User: The target is adenylate kinase isoenzyme 6 homolog: MGNEERELPNIIICGTPGTGKTTLAEQVAETTELENICIGDVVKENHLHFGFDEKWKTYDVDEDKVLDYLEPKLLKGGCIIDWHTCGLFSEELIDLVVVLRTDHSKLWERLESRGYSLEKIQENNEAEIMQICLEEARESFDPKIVVELPSESIEEMESNLSRITQWVTNWKKNH

The starting minibinder is: RERREEFLELYRQFREQRDVLQARGGDMRAFYDAFYPLFDEVRRRGDDESFDAFYAVLDRYRAQ

Here is the predicted structure of the unmutated complex.
Amino acid sequence: MGNEERELPNIIICGTPGTGKTTLAEQVAETTELENICIGDVVKENHLHFGFDEKWKTYDVDEDKVLDYLEPKLLKGGCIIDWHTCGLFSEELIDLVVVLRTDHSKLWERLESRGYSLEKIQENNEAEIMQICLEEARESFDPKIVVELPSESIEEMESNLSRITQWVTNWKKNH
Amino acid sequence: RERREEFLELYRQFREQRDVLQARGGDMRAFYDAFYPLFDEVRRRGDDESFDAFYAVLDRYRAQ
């Protein structure tokens, strides 16, 4: 079913660790028919990795296996991909890319509260300063499907949820 | 935008000073707080004034 129309969209919610992408993805799944897919959990639970990096406290992701795992789901449609990066995914399979942005000071506080090492806090804060996630999204996808959203307060989270939920409703009406 | 290579050089020098400051046990949070708005201004304006302001703060850290 190569270029078959999907009845439900595929959405990426990405951003630097600490921007609240997982919470937003979970809430969107609760207000829509879409399935939340937390890549971090999928990688760990399905052994889609080459091992754990003790220095950075992260898994060394096997991208080919992640793509193989996700492809049948993405072809069916109705996925919310929760991941800190978006460039892994093919443009024809993705309908919306949401990039969450968080002020560096708040991001620092959130990462500290997670117990991250100073080195890990610094690298993630620099990634946000350098706009790594946003630049990757703009390089990988048509700018028309990339949306930059602030994620610094509960009010912004609620607004983001409302916007994405409405976008899904409108997408379904036009497809 | 037009000065992307110069921006990346700014970032490289920022990281050098980060490592120096950290090795001395400096206040890393304050370091990032000082440079965040400077990075934003360089990205937004991309003019000599914004680059000069960044380097002025960087030089103050180097003098410590």

Where do they meet?

Model: Two binder helices cover a mostly helical site, where the target's Trp108, Ile129 and Met130 offer nonpolar surface among acidic residues such as Glu109 and Glu126. The binder has 64 residues, so every residue numbered above 100 is the target's. All structures and binding outcomes here are computed, not measured.

User: Arg15 forms salt bridges with Glu123 and Glu126, and Asp33 hydrogen-bonds to His104. Is p.Arg15Lys + p.Asp33Met predicted to outperform the starting sequence?

Model: No, it underperforms. Met33 rests on Ser105 and Trp108, but Lys15 only grazes Glu126, and Arg18 loses Glu123. Weaker charge pairing may outweigh the new packing.

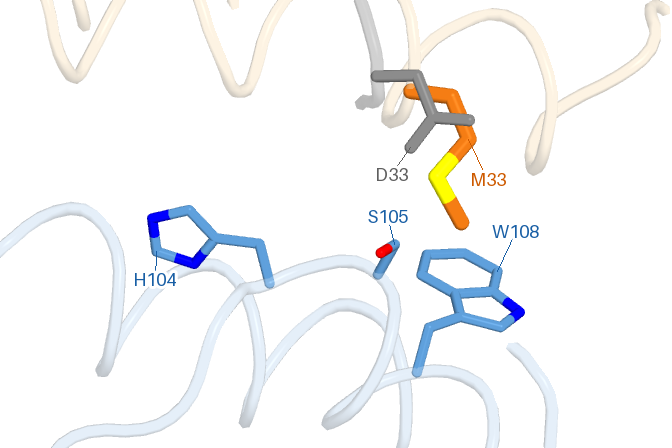
p.Asp33Met near His104, Ser105 and Trp108, with the old side chain gray, the new one orange and target residues blue. Dashes in these pictures mark polar contacts in a single prediction; only those that persist from model to model count as bonds in the text.

User: Phe7 lies against Met130. What does p.Phe7Gly + p.Asp33Leu do to predicted binding?

Model: It weakens it greatly. Leu33 touches Ser105, while Gly7 has no side chain to cover Met130. Glycine may also loosen the first helix.

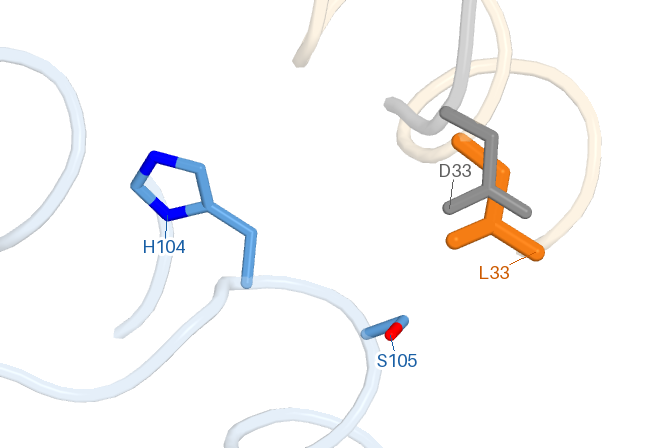
p.Asp33Leu with His104 and Ser105.

User: Arg43, on the second helix, hydrogen-bonds to the Ile129 backbone and leans on Gln131. With p.Arg43Glu alone, would predicted binding stay the same?

Model: No, it would fall sharply, and no reliable complex emerges. Glutamate cannot donate a hydrogen bond to a backbone carbonyl, which probably removes an anchor.

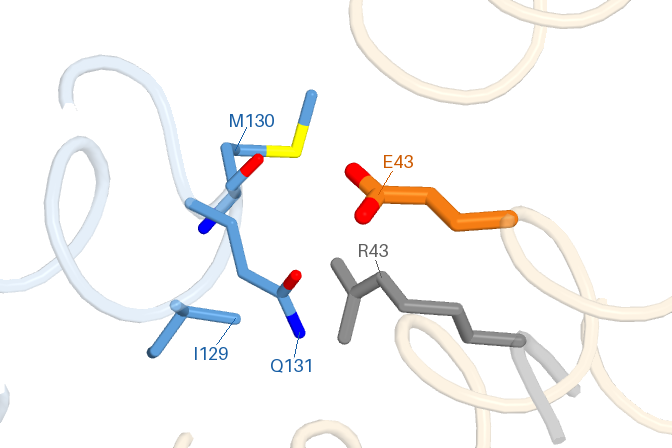
p.Arg43Glu with Ile129, Met130 and Gln131.

User: Does p.Arg15Lys + p.Arg43Glu, changing both those arginines, help or hurt in the model?

Model: It hurts. The binder shifts, Glu43 pairs with Arg101 and hydrogen-bonds to His104, and Lys15 hardly reaches Glu126. The new partners apparently fail to replace the old.

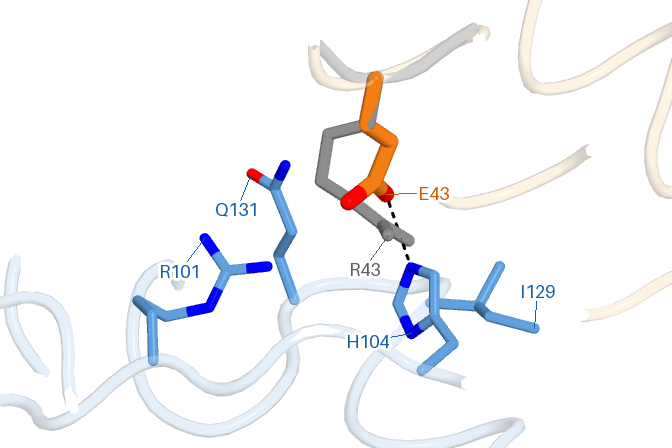
p.Arg43Glu with Arg101, His104, Ile129 and Gln131, the old binder overlaid on the new pose.

User: Arg18 pairs with Glu123 and Glu126, and Gln22 hydrogen-bonds to Gln122. Is p.Arg18Lys + p.Gln22Asn expected to beat the parent sequence, still the starting one?

Model: No, it falls far behind. Lys18 keeps both salt bridges, but Asn22 only brushes Leu118 and Gln122. Asparagine may be too short for the hydrogen bond.

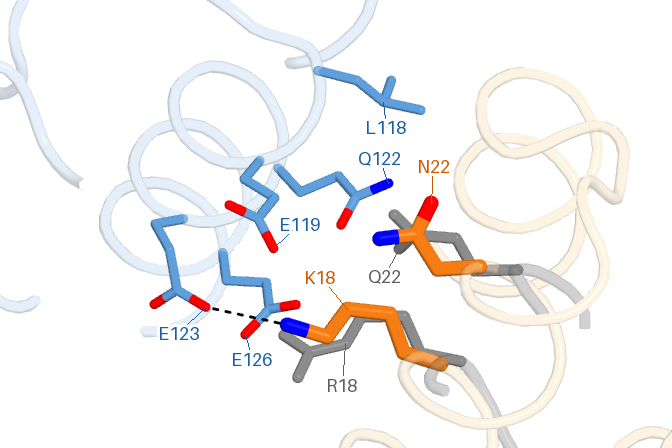
p.Arg18Lys + p.Gln22Asn with Leu118, Gln122, Glu123 and Glu126.

User: Leu8 skims Met130. Tyr32 touches Trp108, Gln122 and Asn125 and hydrogen-bonds to Glu126, while Tyr36 covers His104 and Ile129. What does p.Leu8Asn + p.Tyr32Ala + p.Tyr36His do?

Model: Predicted binding weakens greatly. Asn8 loses touch, His36 keeps both neighbors and hydrogen-bonds to His104, and Ala32 retains only Trp108. Removing the central ring at 32 plausibly leaves a hollow.

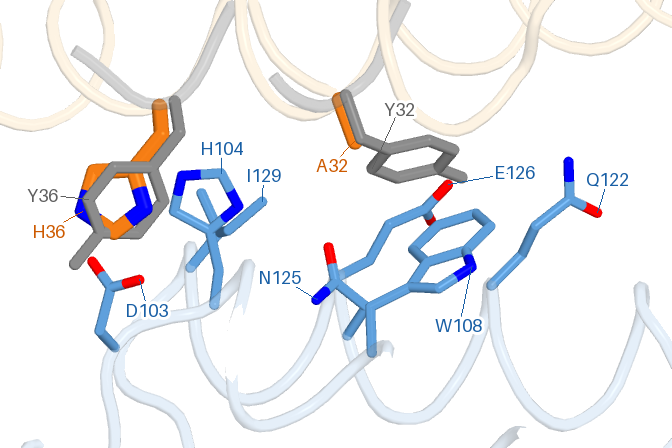
p.Tyr32Ala + p.Tyr36His with His104, Trp108, Gln122, Glu126 and Ile129.

User: Arg4 just reaches Glu135, Arg15 pairs with glutamates, and Gln22 bonds to Gln122. Would p.Arg4Met + p.Arg15Leu + p.Gln22His leave predicted binding unchanged?

Model: No, it would drop steeply, with no dependable placement of the binder. Shedding positive charge beside an acidic surface could contribute, as could losing Gln22.

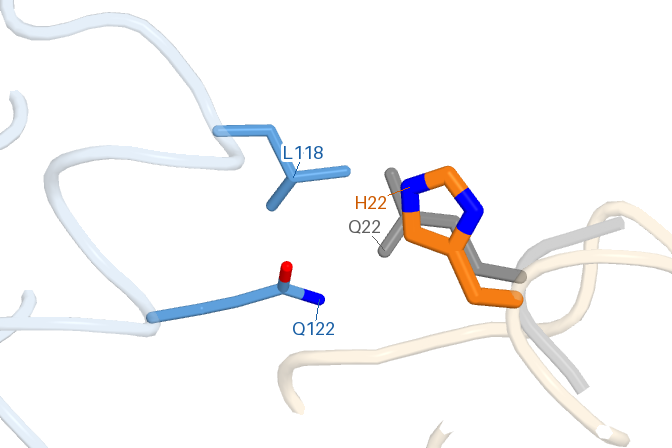
p.Gln22His with Leu118 and Gln122.

User: Phe14 rests against Glu126, Leu8 skims Met130, and Tyr36 covers His104 and Ile129. Does p.Leu8Arg + p.Phe14Trp + p.Tyr36Phe help or hurt?

Model: It helps predicted binding and becomes the parent sequence. Arg8 makes no lasting contact, Trp14 stays on Glu126, Phe36 adds Asn125, and the binder's Asp40 gains a hydrogen bond to His104. Without its hydroxyl, ring 36 may fit more snugly, though no substitution is isolated.

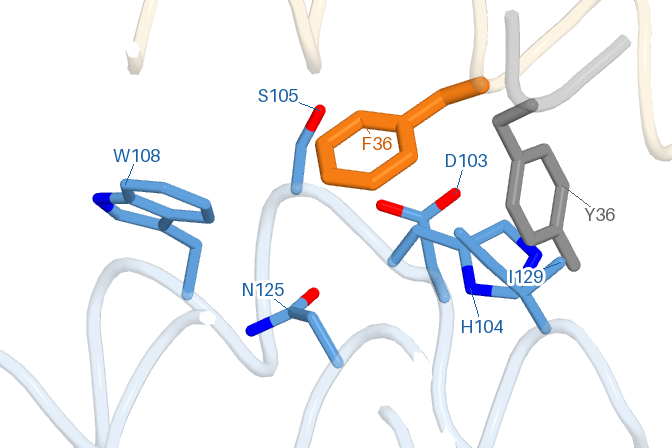
p.Tyr36Phe with His104, Asn125 and Ile129.

User: Tyr32 now touches Trp108 and Gln122 and bonds to Glu126. Is p.Tyr32Trp predicted to outperform the new parent?

Model: No, it does far worse. Trp32 adds Asn125, Ile129 and a hydrogen bond to Gln122, but loses the one to Glu126, and Arg43 ends up near the like-charged Arg101. Tyrosine's size and hydroxyl seem to matter more than extra contact.

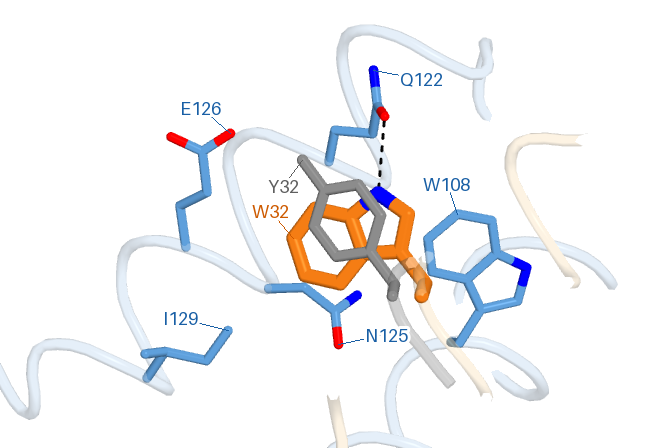
p.Tyr32Trp with Trp108, Gln122, Asn125, Glu126 and Ile129.

User: Arg29 lies on Trp108 and pairs with Glu109, one helical turn from Tyr32. What does p.Arg29Ser + p.Tyr32His do?

Model: It greatly weakens predicted binding, leaving no trustworthy pose. Serine likely cannot reach Glu109, and histidine may not span tyrosine's site.

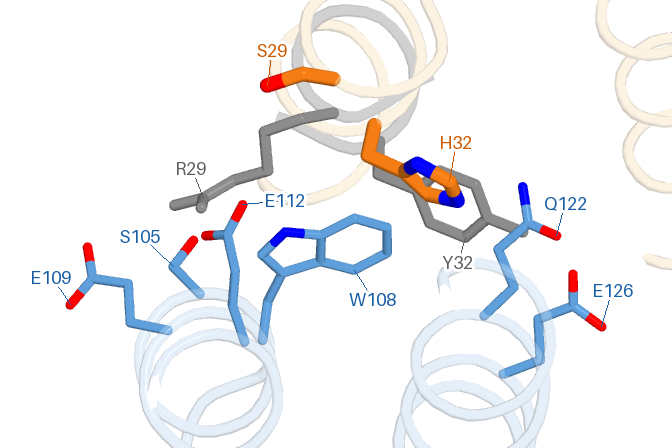
p.Arg29Ser + p.Tyr32His with Trp108, Glu109, Gln122 and Glu126.

User: Tyr11 touches Met130 and hydrogen-bonds to Glu126, now Arg15's only salt-bridge partner. With p.Tyr11Phe + p.Arg15Lys, would predicted binding stay the same?

Model: No, it would increase, and both substitutions carry forward. Phe11 trades the hydrogen bond for contact with Ile129, while Lys15 only grazes Glu126. Elsewhere, Arg4 pairs with Glu139 and Arg29 bonds to Ser105. Better nonpolar packing is a plausible cause, since Lys15 also appears in weaker variants.

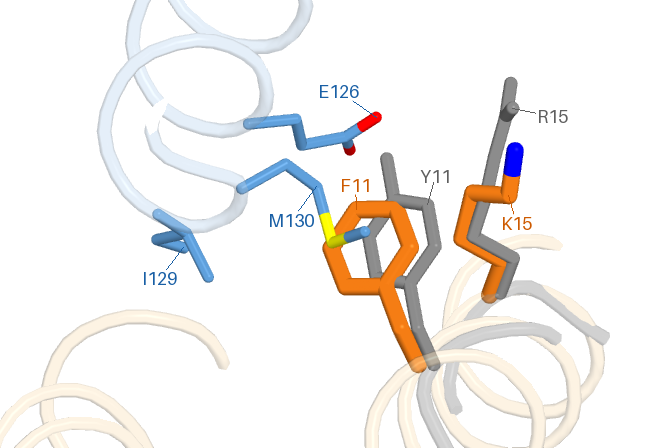
p.Tyr11Phe + p.Arg15Lys with Glu126, Ile129 and Met130.

User: Arg29 now engages Ser105, Trp108, Glu109 and Glu112, and Phe36 touches His104, Ser105, Asn125 and Ile129. Does p.Arg29Lys + p.Phe36His help or hurt?

Model: It hurts badly in the prediction. Lys29 keeps only Trp108 and Glu109. His36 bonds to Asp103 and touches His104 but leaves Ile129, and Asp40 loses its hydrogen bond. Both replacements probably cover too little of the site.

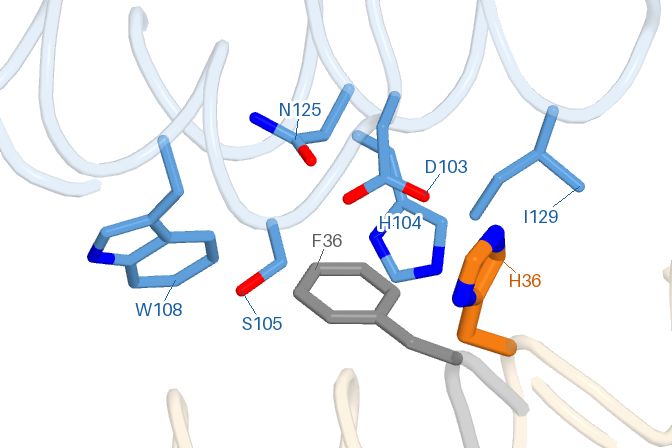
p.Phe36His with Asp103, His104, Ser105, Asn125 and Ile129.

User: Phe7 covers Met130, Phe36 covers Ile129, and Arg43 now bonds to the Met130 backbone and pairs with Glu135. Is p.Phe7Ala + p.Phe36Asp + p.Arg43Asn expected to beat the parent?

Model: No, it trails far behind and yields no credible complex. Stripping aromatic cover and the arginine together likely leaves little to hold Ile129 and Met130.

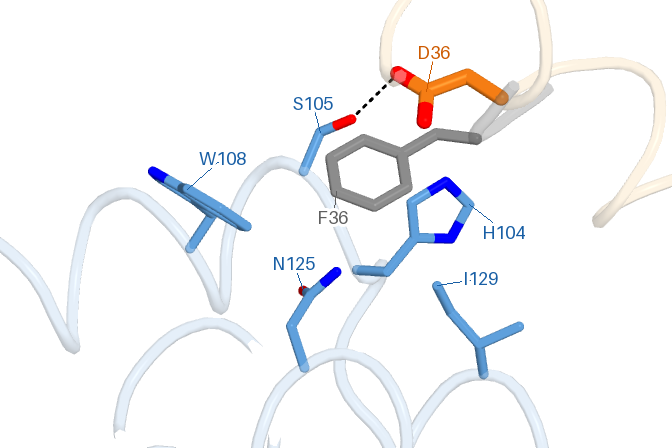
p.Phe36Asp with His104, Ser105, Trp108, Asn125 and Ile129.

User: Gln22 bonds to Gln122. Asp40, one turn from Phe36, bonds to His104 but sits near the like-charged Asp103. What does p.Gln22Tyr + p.Phe36His + p.Asp40Asn do?

Model: It weakens predicted binding greatly. Tyr22 rests on Leu118, His36 again favors Asp103 over Ile129, and Asn40 has no stable partner. Lost hydrogen bonds and packing seem to outweigh any relief from repulsion.

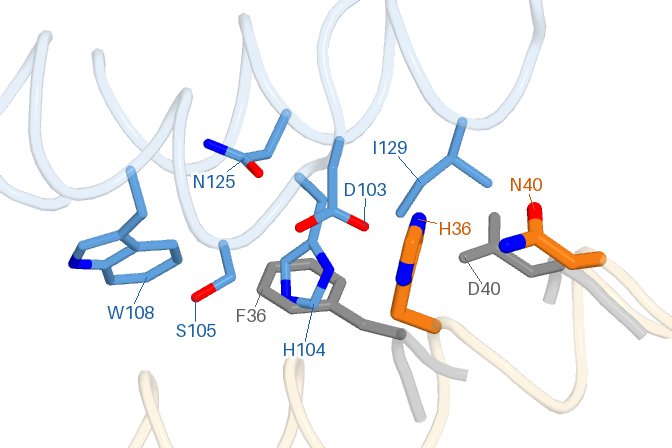
p.Phe36His + p.Asp40Asn with Asp103, His104, Asn125 and Ile129.

User: Asp33 now only brushes Ser105. If p.Asp33Met were the only difference, would predicted binding stay the same?

Model: No, it would increase, making this the parent sequence. Met33 settles on Ser105 and Trp108, Phe36 also reaches Trp108, and Tyr32 gains a bond to Gln122. Flexible, nonpolar methionine appears to suit the indole ring. The loss in round one may therefore reflect Lys15 or the earlier background, where Asp33 still bonded to His104.

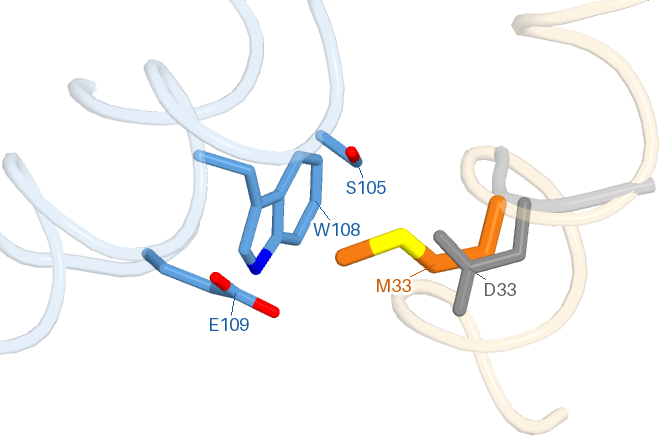
p.Asp33Met with Ser105, Trp108 and Glu109.

User: Phe7 touches Met130, Phe11 spans Glu126, Ile129 and Met130, and Met28 meets Leu118. Does p.Phe7Leu + p.Phe11Tyr + p.Met28Val help or hurt?

Model: It hurts predicted binding. Val28 keeps Leu118, but Leu7 slips off Met130, and Tyr11 regains the Glu126 hydrogen bond while losing Ile129. Thinner nonpolar coverage is the likely cost.

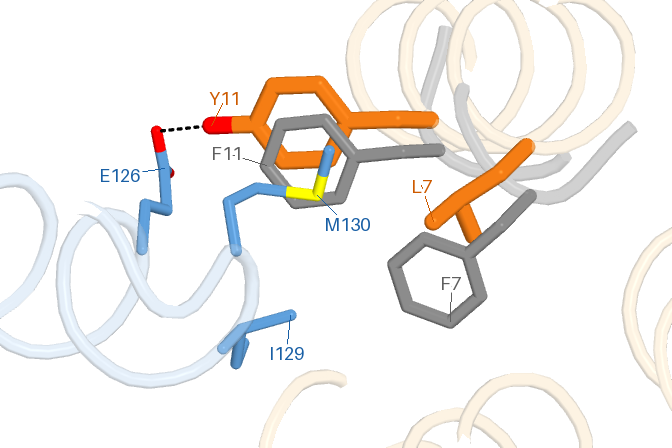
p.Phe11Tyr + p.Phe7Leu with Glu126, Ile129 and Met130.

User: Which design comes out best?

Model: The one carrying p.Leu8Arg + p.Tyr11Phe + p.Phe14Trp + p.Arg15Lys + p.Asp33Met + p.Tyr36Phe. It has a confidently modelled interface and is predicted to bind far better than the start: RERREEFRELFRQWKEQRDVLQARGGDMRAFYMAFFPLFDEVRRRGDDESFDAFYAVLDRYRAQ

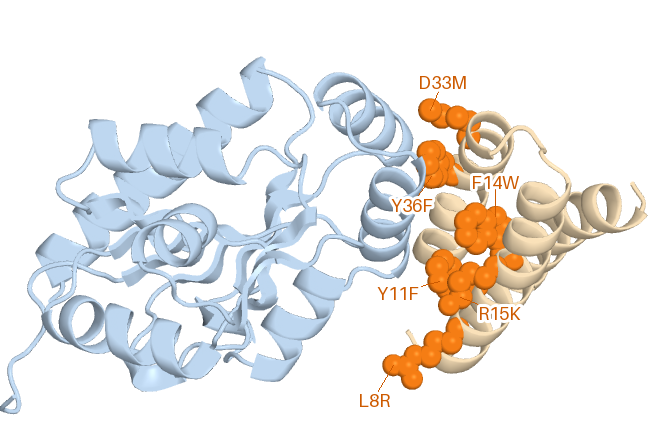
The final complex, with the target pale blue, the binder pale orange and side chains that differ from the start as orange spheres.

User: What does this target want from a binder?

Model: The predictions favor phenylalanines at 7, 11, 36 and 39 over Ile129 and Met130, methionine at 33 against Trp108, and tyrosine at 32 bonding to Gln122 and Glu126. Around that core, the best design places Trp14 and Arg18 on Glu126, Gln22 on Gln122, Met28 on Leu118, Arg29 on Glu109 and Glu112, Asp40 on His104, and Arg43 on the backbone of Ile129 and Met130.

The clearest things to avoid are tryptophan at 32 and glutamate at 43, each costly alone. Smaller residues at 7, 29 or 32, histidine or aspartate at 36, and replacements for Gln22 also fare poorly in the predictions, though always alongside other substitutions.